# An antibody Fv against a Kribbella LytR protein

The target is the LytR cell envelope-related transcriptional attenuator from Kribbella.

Target sequence: MPSSAPASEPTPTTAPSTGASIPPSERPAVEMYNNTSRKGLAEDVSIRARQAGWTVAGADNWHGKIVGSTVYYPPGMQSEAAQLAKDIAISRTKDALANMKKDRLTVILTTDYAG

Starting Fv, numbered sequentially along each chain: VH: QVQLVQSGAEVKKPGSSVKVSCKASGGTFREFVISWVRQAPGQGLEWMGWINVYEDYTNYAQKFQGRVIITADESSNTAYMELNSLKSEDTAVYYCAKDRDDFVGSPSGSSDDVDDIWGQGTMVTVSS VL: DIVLTQTPLSLPVSLGDQASISCRSSQSLLNDDGETYLHWYLQKPGQSPKLLIYKVSDRASGVPDRFSGSGSGTDFTLKISRVEAEDLGVYFCSQEGLKKPITFGAGTKLELK

The predicted pose of the binder on its target:
């Protein structure tokens, strides 16, 4: 018997009983970028992200005028970005830039990254 | 196609201020870096400062620190440059320019379509 | 601030000549990301400056291959293999860092003899 309820309500994603953590299987992929001259920084932080349960799809260099280390998120992924930022010790999250992929999170590391 | 259109010429007295506008069309304004550069008659180019709209910060040339204010209004896609305490040596054409510092997300780094965009310039004349 | 010194300040040529313009910086232009943001602009009379070369040697969109840039560290060169009438004007080098102030050289006027 179909309900006449507001039909667009999605089934809530069930998380483990600990509450706020997004299950690893529901997380988007991460692209990790090094906007510094510190060799290996994106790779090191990728290891940290993987240890926290994220899939890192790539690591590379970035060349841009980025003020500070930031996790960028496409529409609908702000909670995932906030959790990734916490997991890798970054305080900034911002909407994804036009040249960033719409199906994942993008991290740009700058010289402010302490770790 | 990005275009920058500046406000019209201004004549000012010493000690006053001027605010020049730079309206962008095309592109994604909130991701722009807009520089302001001036050129006194017969002289070279002098960078005054830039605004990174999305990163929410400005950077000023030391010569203009304390006299220049660069702002942006995302709702109107317009950047502004205000220069205070005008002197006769501030007589110049003032340009806004979209910086070519676009992101390049790989070691190869370059884009075949790299270009920068300049406004048409705004003549500011400071005379008693 | 980083000072850019251009030489010569005036360069008289005949059409078809090769031209060479030098830009020397007061300090290394290598940035934290491993790139060198040394650029060249042309300003024709009555016009806004137009980007020719960015990051030392990369041509901007629509710039003919008779323009080439080279250099590293503190010494940079713009070359024009065969000067055409449309190449006349004032050439500026500029530098920028990711977060550093932008500076310009004083300019080199390329003009007919």
């Amino acid at each position: 018997m179909p309900s006449s309820a507001p039909a667009s309500e999605p089934t809530p994603t069930t998380a483990p009983s600990t509450g706020a953590s997004i299950p690893p299987s529901e997380r988007p992929a991460v692209e990790m970028y090094n906007n510094t001259s510190r060799k290996g920084l994106a790779e090191d932080v990728s290891i940290r992200a993987r240890q926290a349960g994220w899939t890192v799809a790539g690591a590379d260099n970035w060349h841009g005028k980025i003020v500070g280390s930031t996790v960028y998120y496409p529409p609908g992924m702000q909670s995932e970005a906030a959790q990734l930022a916490k997991d890798i010790a970054i305080s900034r999250t911002k909407d994804a830039l036009a040249n960033m992929k719409k199906d994942r999170l993008t991290v740009i590391l700058t010289t402010d990254y302490a770790g | 196609q990005v275009q920058l259109v500046q406000s019209g010429a201004e004549v000012k007295k010493p000690g006053s201020s001027v605010k020049v506008s730079c309206k962008a069309s095309g592109g994604t304004f909130r991701e722009f870096v807009i520089s302001w550069v001036r050129q006194a008659p017969g002289q070279g180019l002098e960078w005054m400062g830039w605004i990174n709209v999305y990163e929410d910060y400005t950077n000023y040339a030391q010569k203009f620190q304390g006299r220049v204010i660069i702002t942006a209004d995302e709702s109107s896609n317009t950047a502004y440059m205000e220069l205070n305490s005008l002197k006769s040596e501030d007589t110049a054409v003032y340009y806004c320019a979209k910086d070519r510092d676009d992101f390049v997300g790989s070691p190869s780094g370059s884009s075949d379509d790299v270009d920068d965009i300049w406004g048409q310039g705004t003549m500011v004349t400071v005379s008693s | 601030d980083i000072v850019l010194t251009q030489t010569p300040l005036s360069l008289p040529v005949s059409l078809g000549d090769q031209a060479s313009i030098s830009c020397r910086s007061s300090q290394s232009l290598l940035n934290d990301d491993g790139e060198t943001y040394l650029h060249w602009y042309l300003q024709k009379p009555g016009q806004s400056p137009k980007l020719l070369i960015y990051k030392v040697s990369d041509r901007a969109s629509g710039v003919p291959d008779r323009f080439s840039g080279s250099g590293s560290g503190t010494d940079f060169t713009l070359k024009i293999s065969r000067v055409e009438a449309e190449d006349l004007g004032v050439y500026f080098c500029s530098q920028e860092g990711l977060k550093k102030p932008i500076t310009f050289g004083a300019g080199t006027k390329l003009e007919l003899k």

All structures and effects described here are computed predictions, not experimental measurements.

## Heavy-chain loops around target V67 and L97

Q: Does heavy E31R+E55N+S108D sacrifice predicted binding strength?

A: Yes, a great deal of it. In the starting design, which serves as the baseline, heavy E31 rests against target L97 and A98. Heavy E55 touches target V67, hydrogen-bonds to target Y72 and forms a salt bridge with target R92, while heavy S108 has no stable contact. The mutant cannot be placed reliably on the target. Removing the charge opposite target R92 may contribute, but no replacement is isolated.

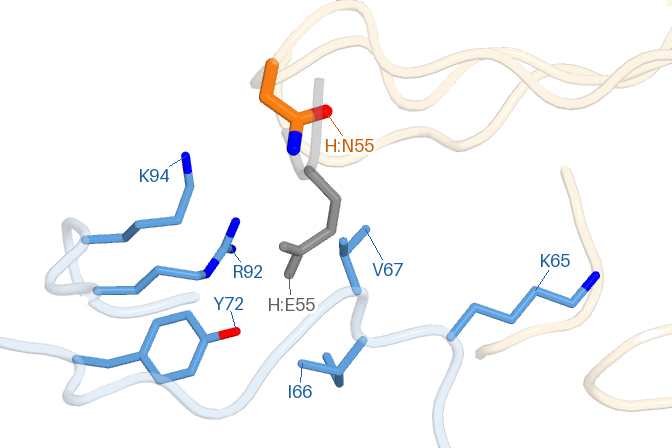
Heavy E55N is overlaid on the baseline pose, with the old side chain gray, the new one orange and target residues, including V67, Y72 and R92, blue. Each close-up shows one of several predicted models, with close polar atoms joined by dashes; some don't hold up in repeat predictions, and the text doesn't count them.

Q: Is predicted binding gained or reduced with heavy E31G?

A: Reduced. Heavy E31, in CDR-H1, lies against target L97 and A98 and hydrogen-bonds to the latter's backbone. Glycine keeps none of these contacts, suggesting that this position needs a side chain that reaches the target loop.

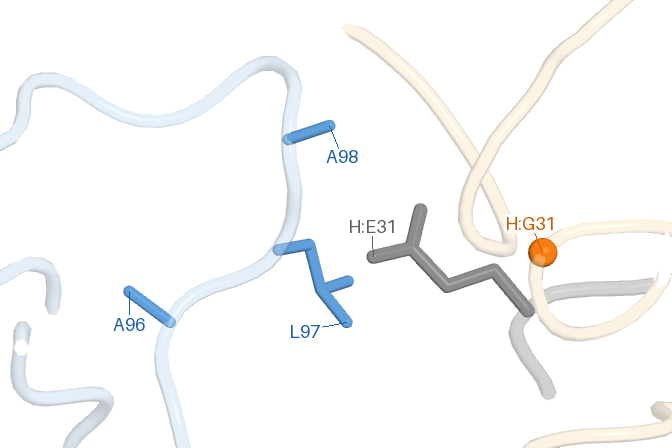
Heavy E31G is shown with target A96, L97 and A98.

Q: Is the heavy E31N+E55N+P107F mutant expected to bind worse than the baseline?

A: Yes, far worse. Both contacting glutamates become shorter, neutral amides, and a large ring replaces heavy P107, which only grazes target D60 and N61. No dependable pose emerges, so the new contacts are unknown, though losing the glutamates is a plausible cause.

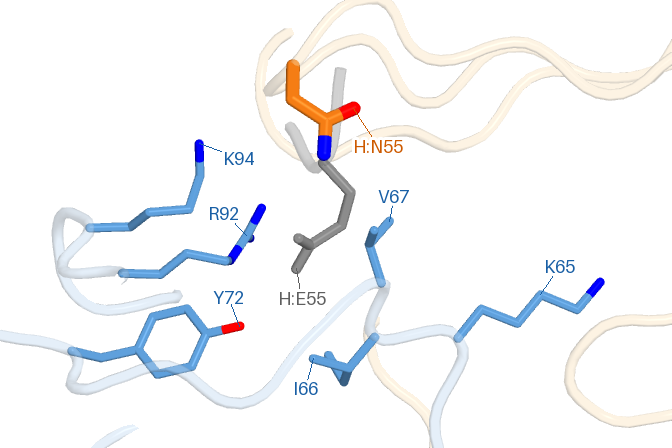
Heavy E55N is overlaid on the baseline pose near target V67, Y72 and R92.

Q: Does heavy E31N+D101N+F103Y leave modelled affinity intact?

A: No, it drops. Heavy N31 fails to hold target L97 and A98, and heavy position 101 has no lasting contact before or after. Heavy F103 skims target H63, G64 and K65, whereas the tyrosine settles against target A98. That contact apparently does not make up for what is lost.

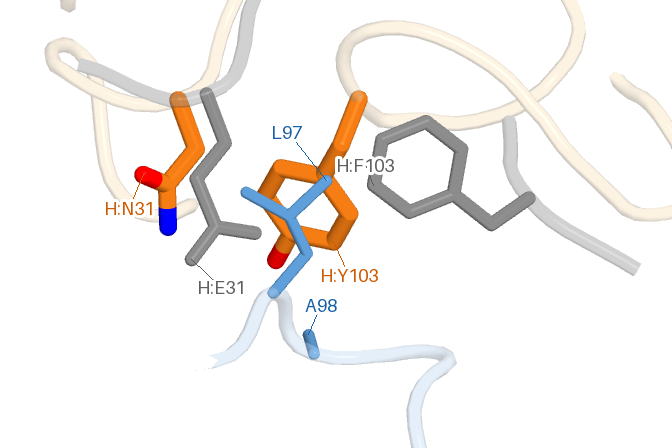
Heavy F103Y and E31N appear with target L97 and A98, with the baseline superimposed on the mutant's pose.

## CDR-H2 and its companion loops

Q: Does heavy E55R+Y57I sacrifice computed binding strength?

A: Yes, severely. Both original residues touch target V67, and heavy E55 pairs with target R92. Arginine would turn that attraction into repulsion, which may explain why the mutant has no convincing pose. The effect of losing the tyrosine ring cannot be separated out.

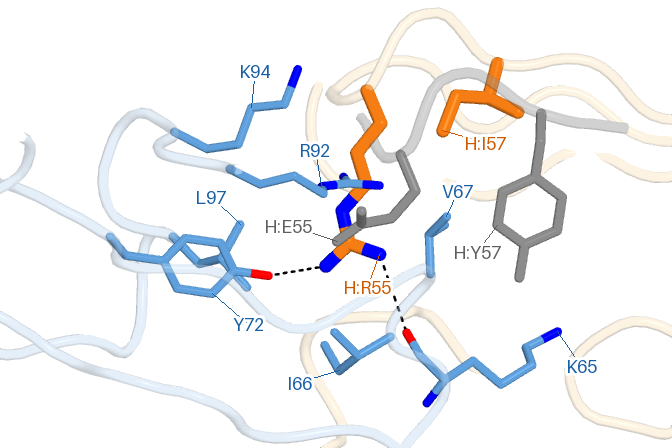
Heavy E55R+Y57I is shown with target V67, Y72 and R92.

Q: Is modelled binding gained or reduced with heavy Y54G?

A: Reduced. Heavy Y54 lies against target K94 and L97 and hydrogen-bonds to the backbone of target D95. Glycine has no side chain to do either job and may also loosen the loop. The mutant's placement is uncertain.

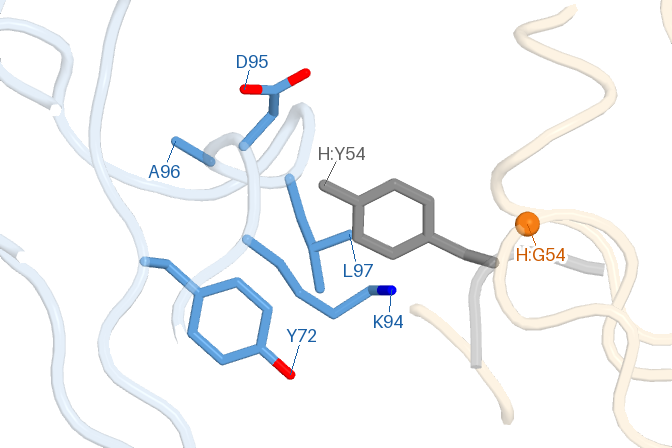
Heavy Y54G is overlaid on the baseline pose beside target K94, D95 and L97.

Q: Is the mutant with heavy N52R+Y54P and light D32Y predicted to bind worse than the baseline?

A: Yes, it is worse. In the baseline, heavy N52 and Y54 hydrogen-bond to the target backbone at K65 and D95 respectively, while light D32 just brushes target S37. Arginine may be too long for the first bond, and proline cannot donate the second. Without a trustworthy pose, these explanations remain tentative.

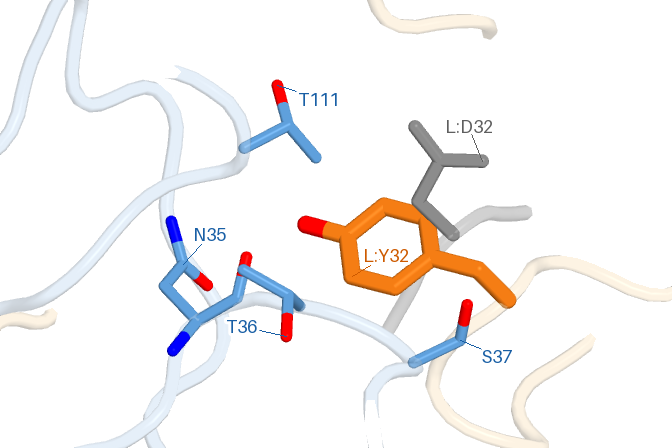
Light D32Y is overlaid on the baseline pose near target N35, T36 and S37.

Q: Does heavy Y54H+P107M leave predicted affinity intact?

A: No, it actually increases, and this mutant becomes the baseline. Heavy H54, a smaller polar ring, keeps the tyrosine's contacts and hydrogen bond while also fitting against target D95. Where proline made only glancing contact, the long, flexible heavy M107 reaches target Y33 and D60.

Elsewhere, heavy R30 gains a salt bridge with target D95, heavy E55 bonds to the backbone of target V67, and heavy Y57 meets target I66. Either replacement, or both, could be responsible.

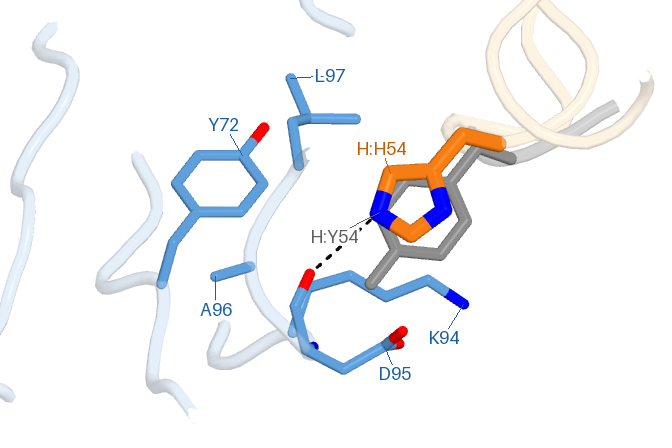
Heavy Y54H is shown with target Y72, K94, D95 and L97.

## Around the target stretch from D60 to K65

Q: Does heavy W50D+G105N+M107K sacrifice expected binding strength?

A: Yes, it does. Heavy W50 lies against target K65 and heavy M107 against target Y33 and D60, but neither charged substitute holds a contact. Nonpolar packing seems more useful here than a potential charge pair.

The backbone bond from heavy position 105 moves from target N99 to target N61, and light K100 comes close to the like-charged target K65. Heavy H54 gains a backbone bond to target K94, but heavy E55 and Y57 lose their newly acquired contacts.

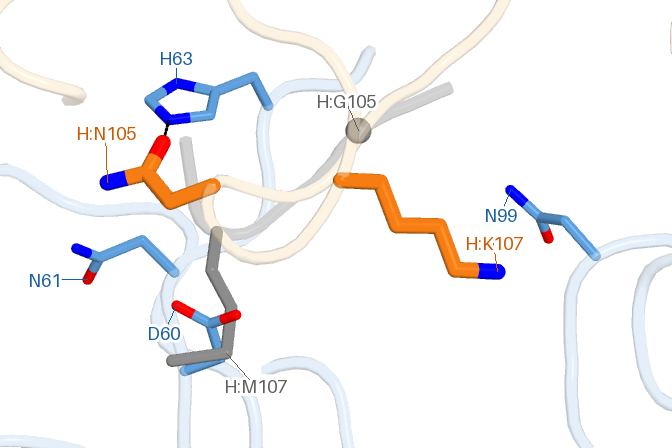
Heavy G105N and M107K appear with target D60, N61 and N99, with the baseline superimposed on the mutant's pose.

Q: Is computed binding gained or reduced with heavy N52Q?

A: Reduced. Heavy N52 hydrogen-bonds to the backbone of target K65, whereas glutamine merely grazes target K65 and V67. Heavy E55 and Y57 lose touch with target I66, and heavy E55 loses its bond to target V67, although light L98 now meets target K65. One extra methylene probably misplaces the amide and disturbs its neighbours.

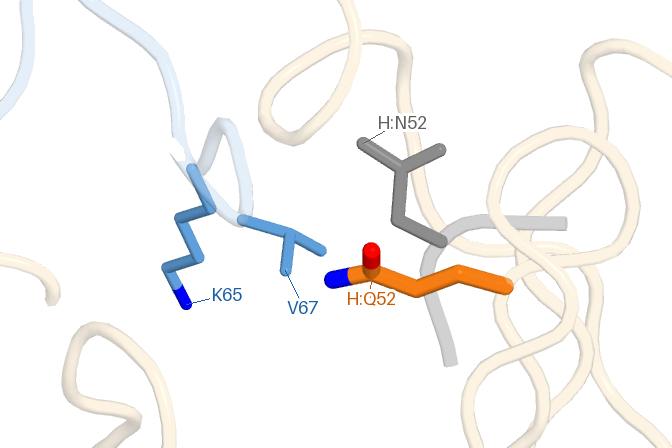
Heavy N52Q is shown with target K65 and V67.

Q: Is the mutant with heavy V104T and light Y37F+K99D predicted to bind worse than the baseline?

A: No, it is better, and it becomes the baseline. Heavy T104 sits against target W62, which valine only skimmed. Light F37, lacking the hydroxyl, trades a hydrogen bond to target H63 for packing against it. Light position 99 stays marginal, just reaching target T111.

The pose shifts: heavy F103 and G105 form backbone-to-backbone bonds with target H63 and N61 respectively, and light L98 meets target T36. Heavy G105 releases target N99, and light D33 stops packing against target H63. The backbone pairing may explain the gain, but no single replacement can be credited.

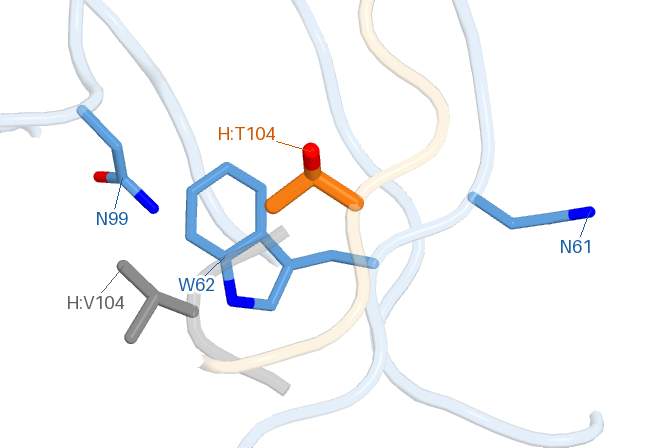
Heavy V104T appears with target N61, W62 and N99, with the previous baseline superimposed on the mutant's pose.

Q: Does heavy W50F leave modelled affinity intact?

A: No, it increases, and the replacement joins the baseline. Phenylalanine lies against target K65 as tryptophan did, and heavy D102 gains a hydrogen bond to target W62. The smaller ring plausibly still supports the lysine's hydrocarbon stem while giving CDR-H3 room to settle.

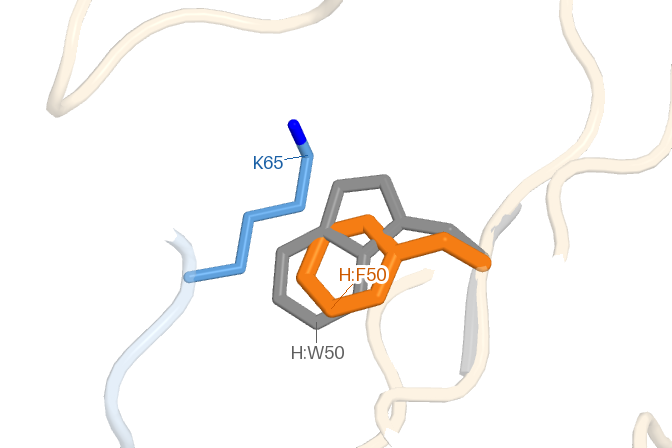
Heavy W50F is shown with target K65.

## Heavy-chain contacts at target A98, Y33 and R92

Q: Does heavy E31V+M107W sacrifice predicted binding strength?

A: Yes, by a wide margin. Heavy V31 loses the glutamate's hold on target L97 and A98. Heavy M107 spans target Y33, G58, A59 and D60, but tryptophan finds no stable contact, perhaps because it is too bulky and rigid. Each replacement's share of the loss is unknown.

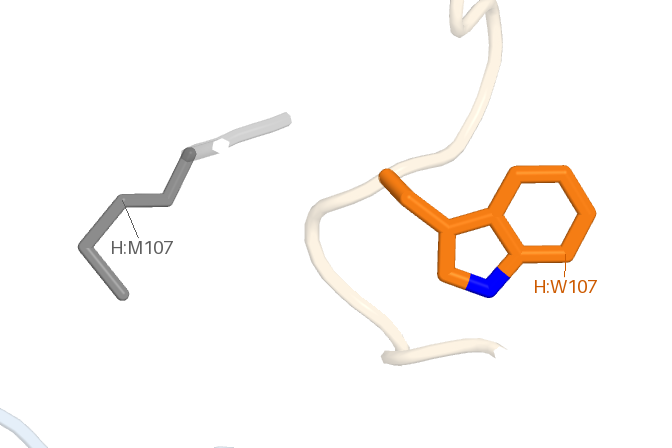
Heavy M107W is shown with the baseline superimposed on the mutant's pose and no target residue close enough to draw.

Q: Is expected binding gained or reduced with heavy E55F+Y57V?

A: Greatly reduced. Phenylalanine cannot reproduce the salt bridge from heavy E55 to target R92 or its hydrogen bonds to target V67 and Y72. Valine offers less surface than heavy Y57, which covers target K65, I66 and V67. Both losses probably matter, though the mutant yields no reliable pose to inspect.

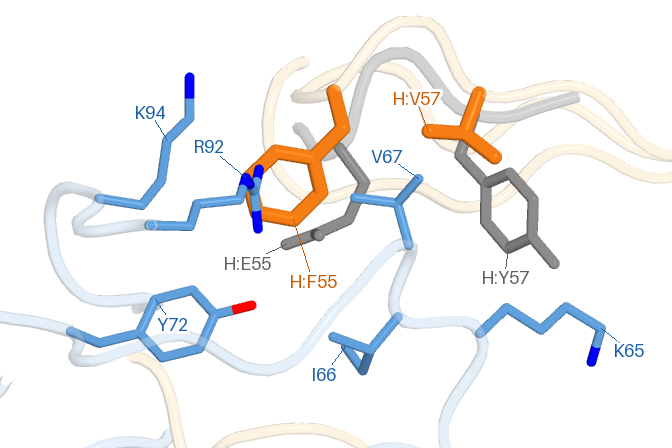
Heavy E55F+Y57V is overlaid on the baseline pose near target I66, V67, Y72 and R92.

## The whole interface

The best design carries heavy W50F+Y54H+V104T+P107M and light Y37F+K99D. It is predicted to bind far better than the starting Fv, with moderate confidence in the modelled interface.

Final sequence: VH: QVQLVQSGAEVKKPGSSVKVSCKASGGTFREFVISWVRQAPGQGLEWMGFINVHEDYTNYAQKFQGRVIITADESSNTAYMELNSLKSEDTAVYYCAKDRDDFTGSMSGSSDDVDDIWGQGTMVTVSS VL: DIVLTQTPLSLPVSLGDQASISCRSSQSLLNDDGETFLHWYLQKPGQSPKLLIYKVSDRASGVPDRFSGSGSGTDFTLKISRVEAEDLGVYFCSQEGLDKPITFGAGTKLELK

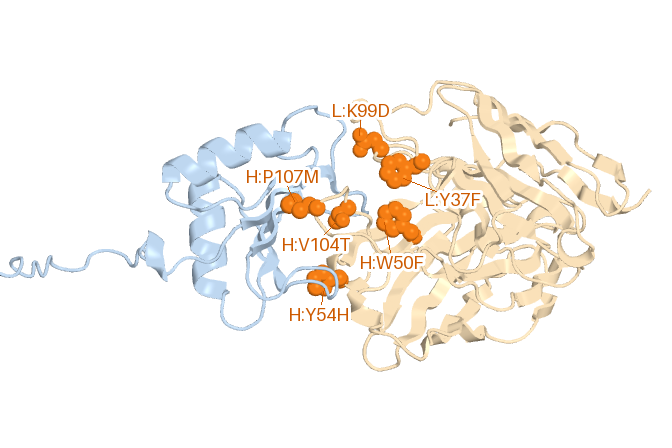
The final complex shows the target in pale blue and the binder in pale orange, with side chains that differ from the start as orange spheres.

The predictions favor surrounding target K65 with acids at heavy D99 and light E96, a compact aromatic ring at heavy 50 and a short amide at heavy 52. They also favor glutamate at heavy 31, beside target L97 and A98, and at heavy 55, opposite target R92, with tyrosine at heavy 57. Every mutant that alters these three fares worse, although only heavy 31 is tested alone.

On the evidence of combined replacements, the target appears to suit a hydrogen-bonding ring at heavy 54, a flexible nonpolar chain at heavy 107, threonine at heavy 104 and phenylalanine at light 37, with CDR-H3 paired to the target backbone at N61 and H63.

The predictions argue against glycine at heavy 31 or 54, a longer side chain at heavy 52 and removing the acid at heavy 55. More tentatively, they disfavor aspartate at heavy 50 and lysine or a bulky ring at heavy 107.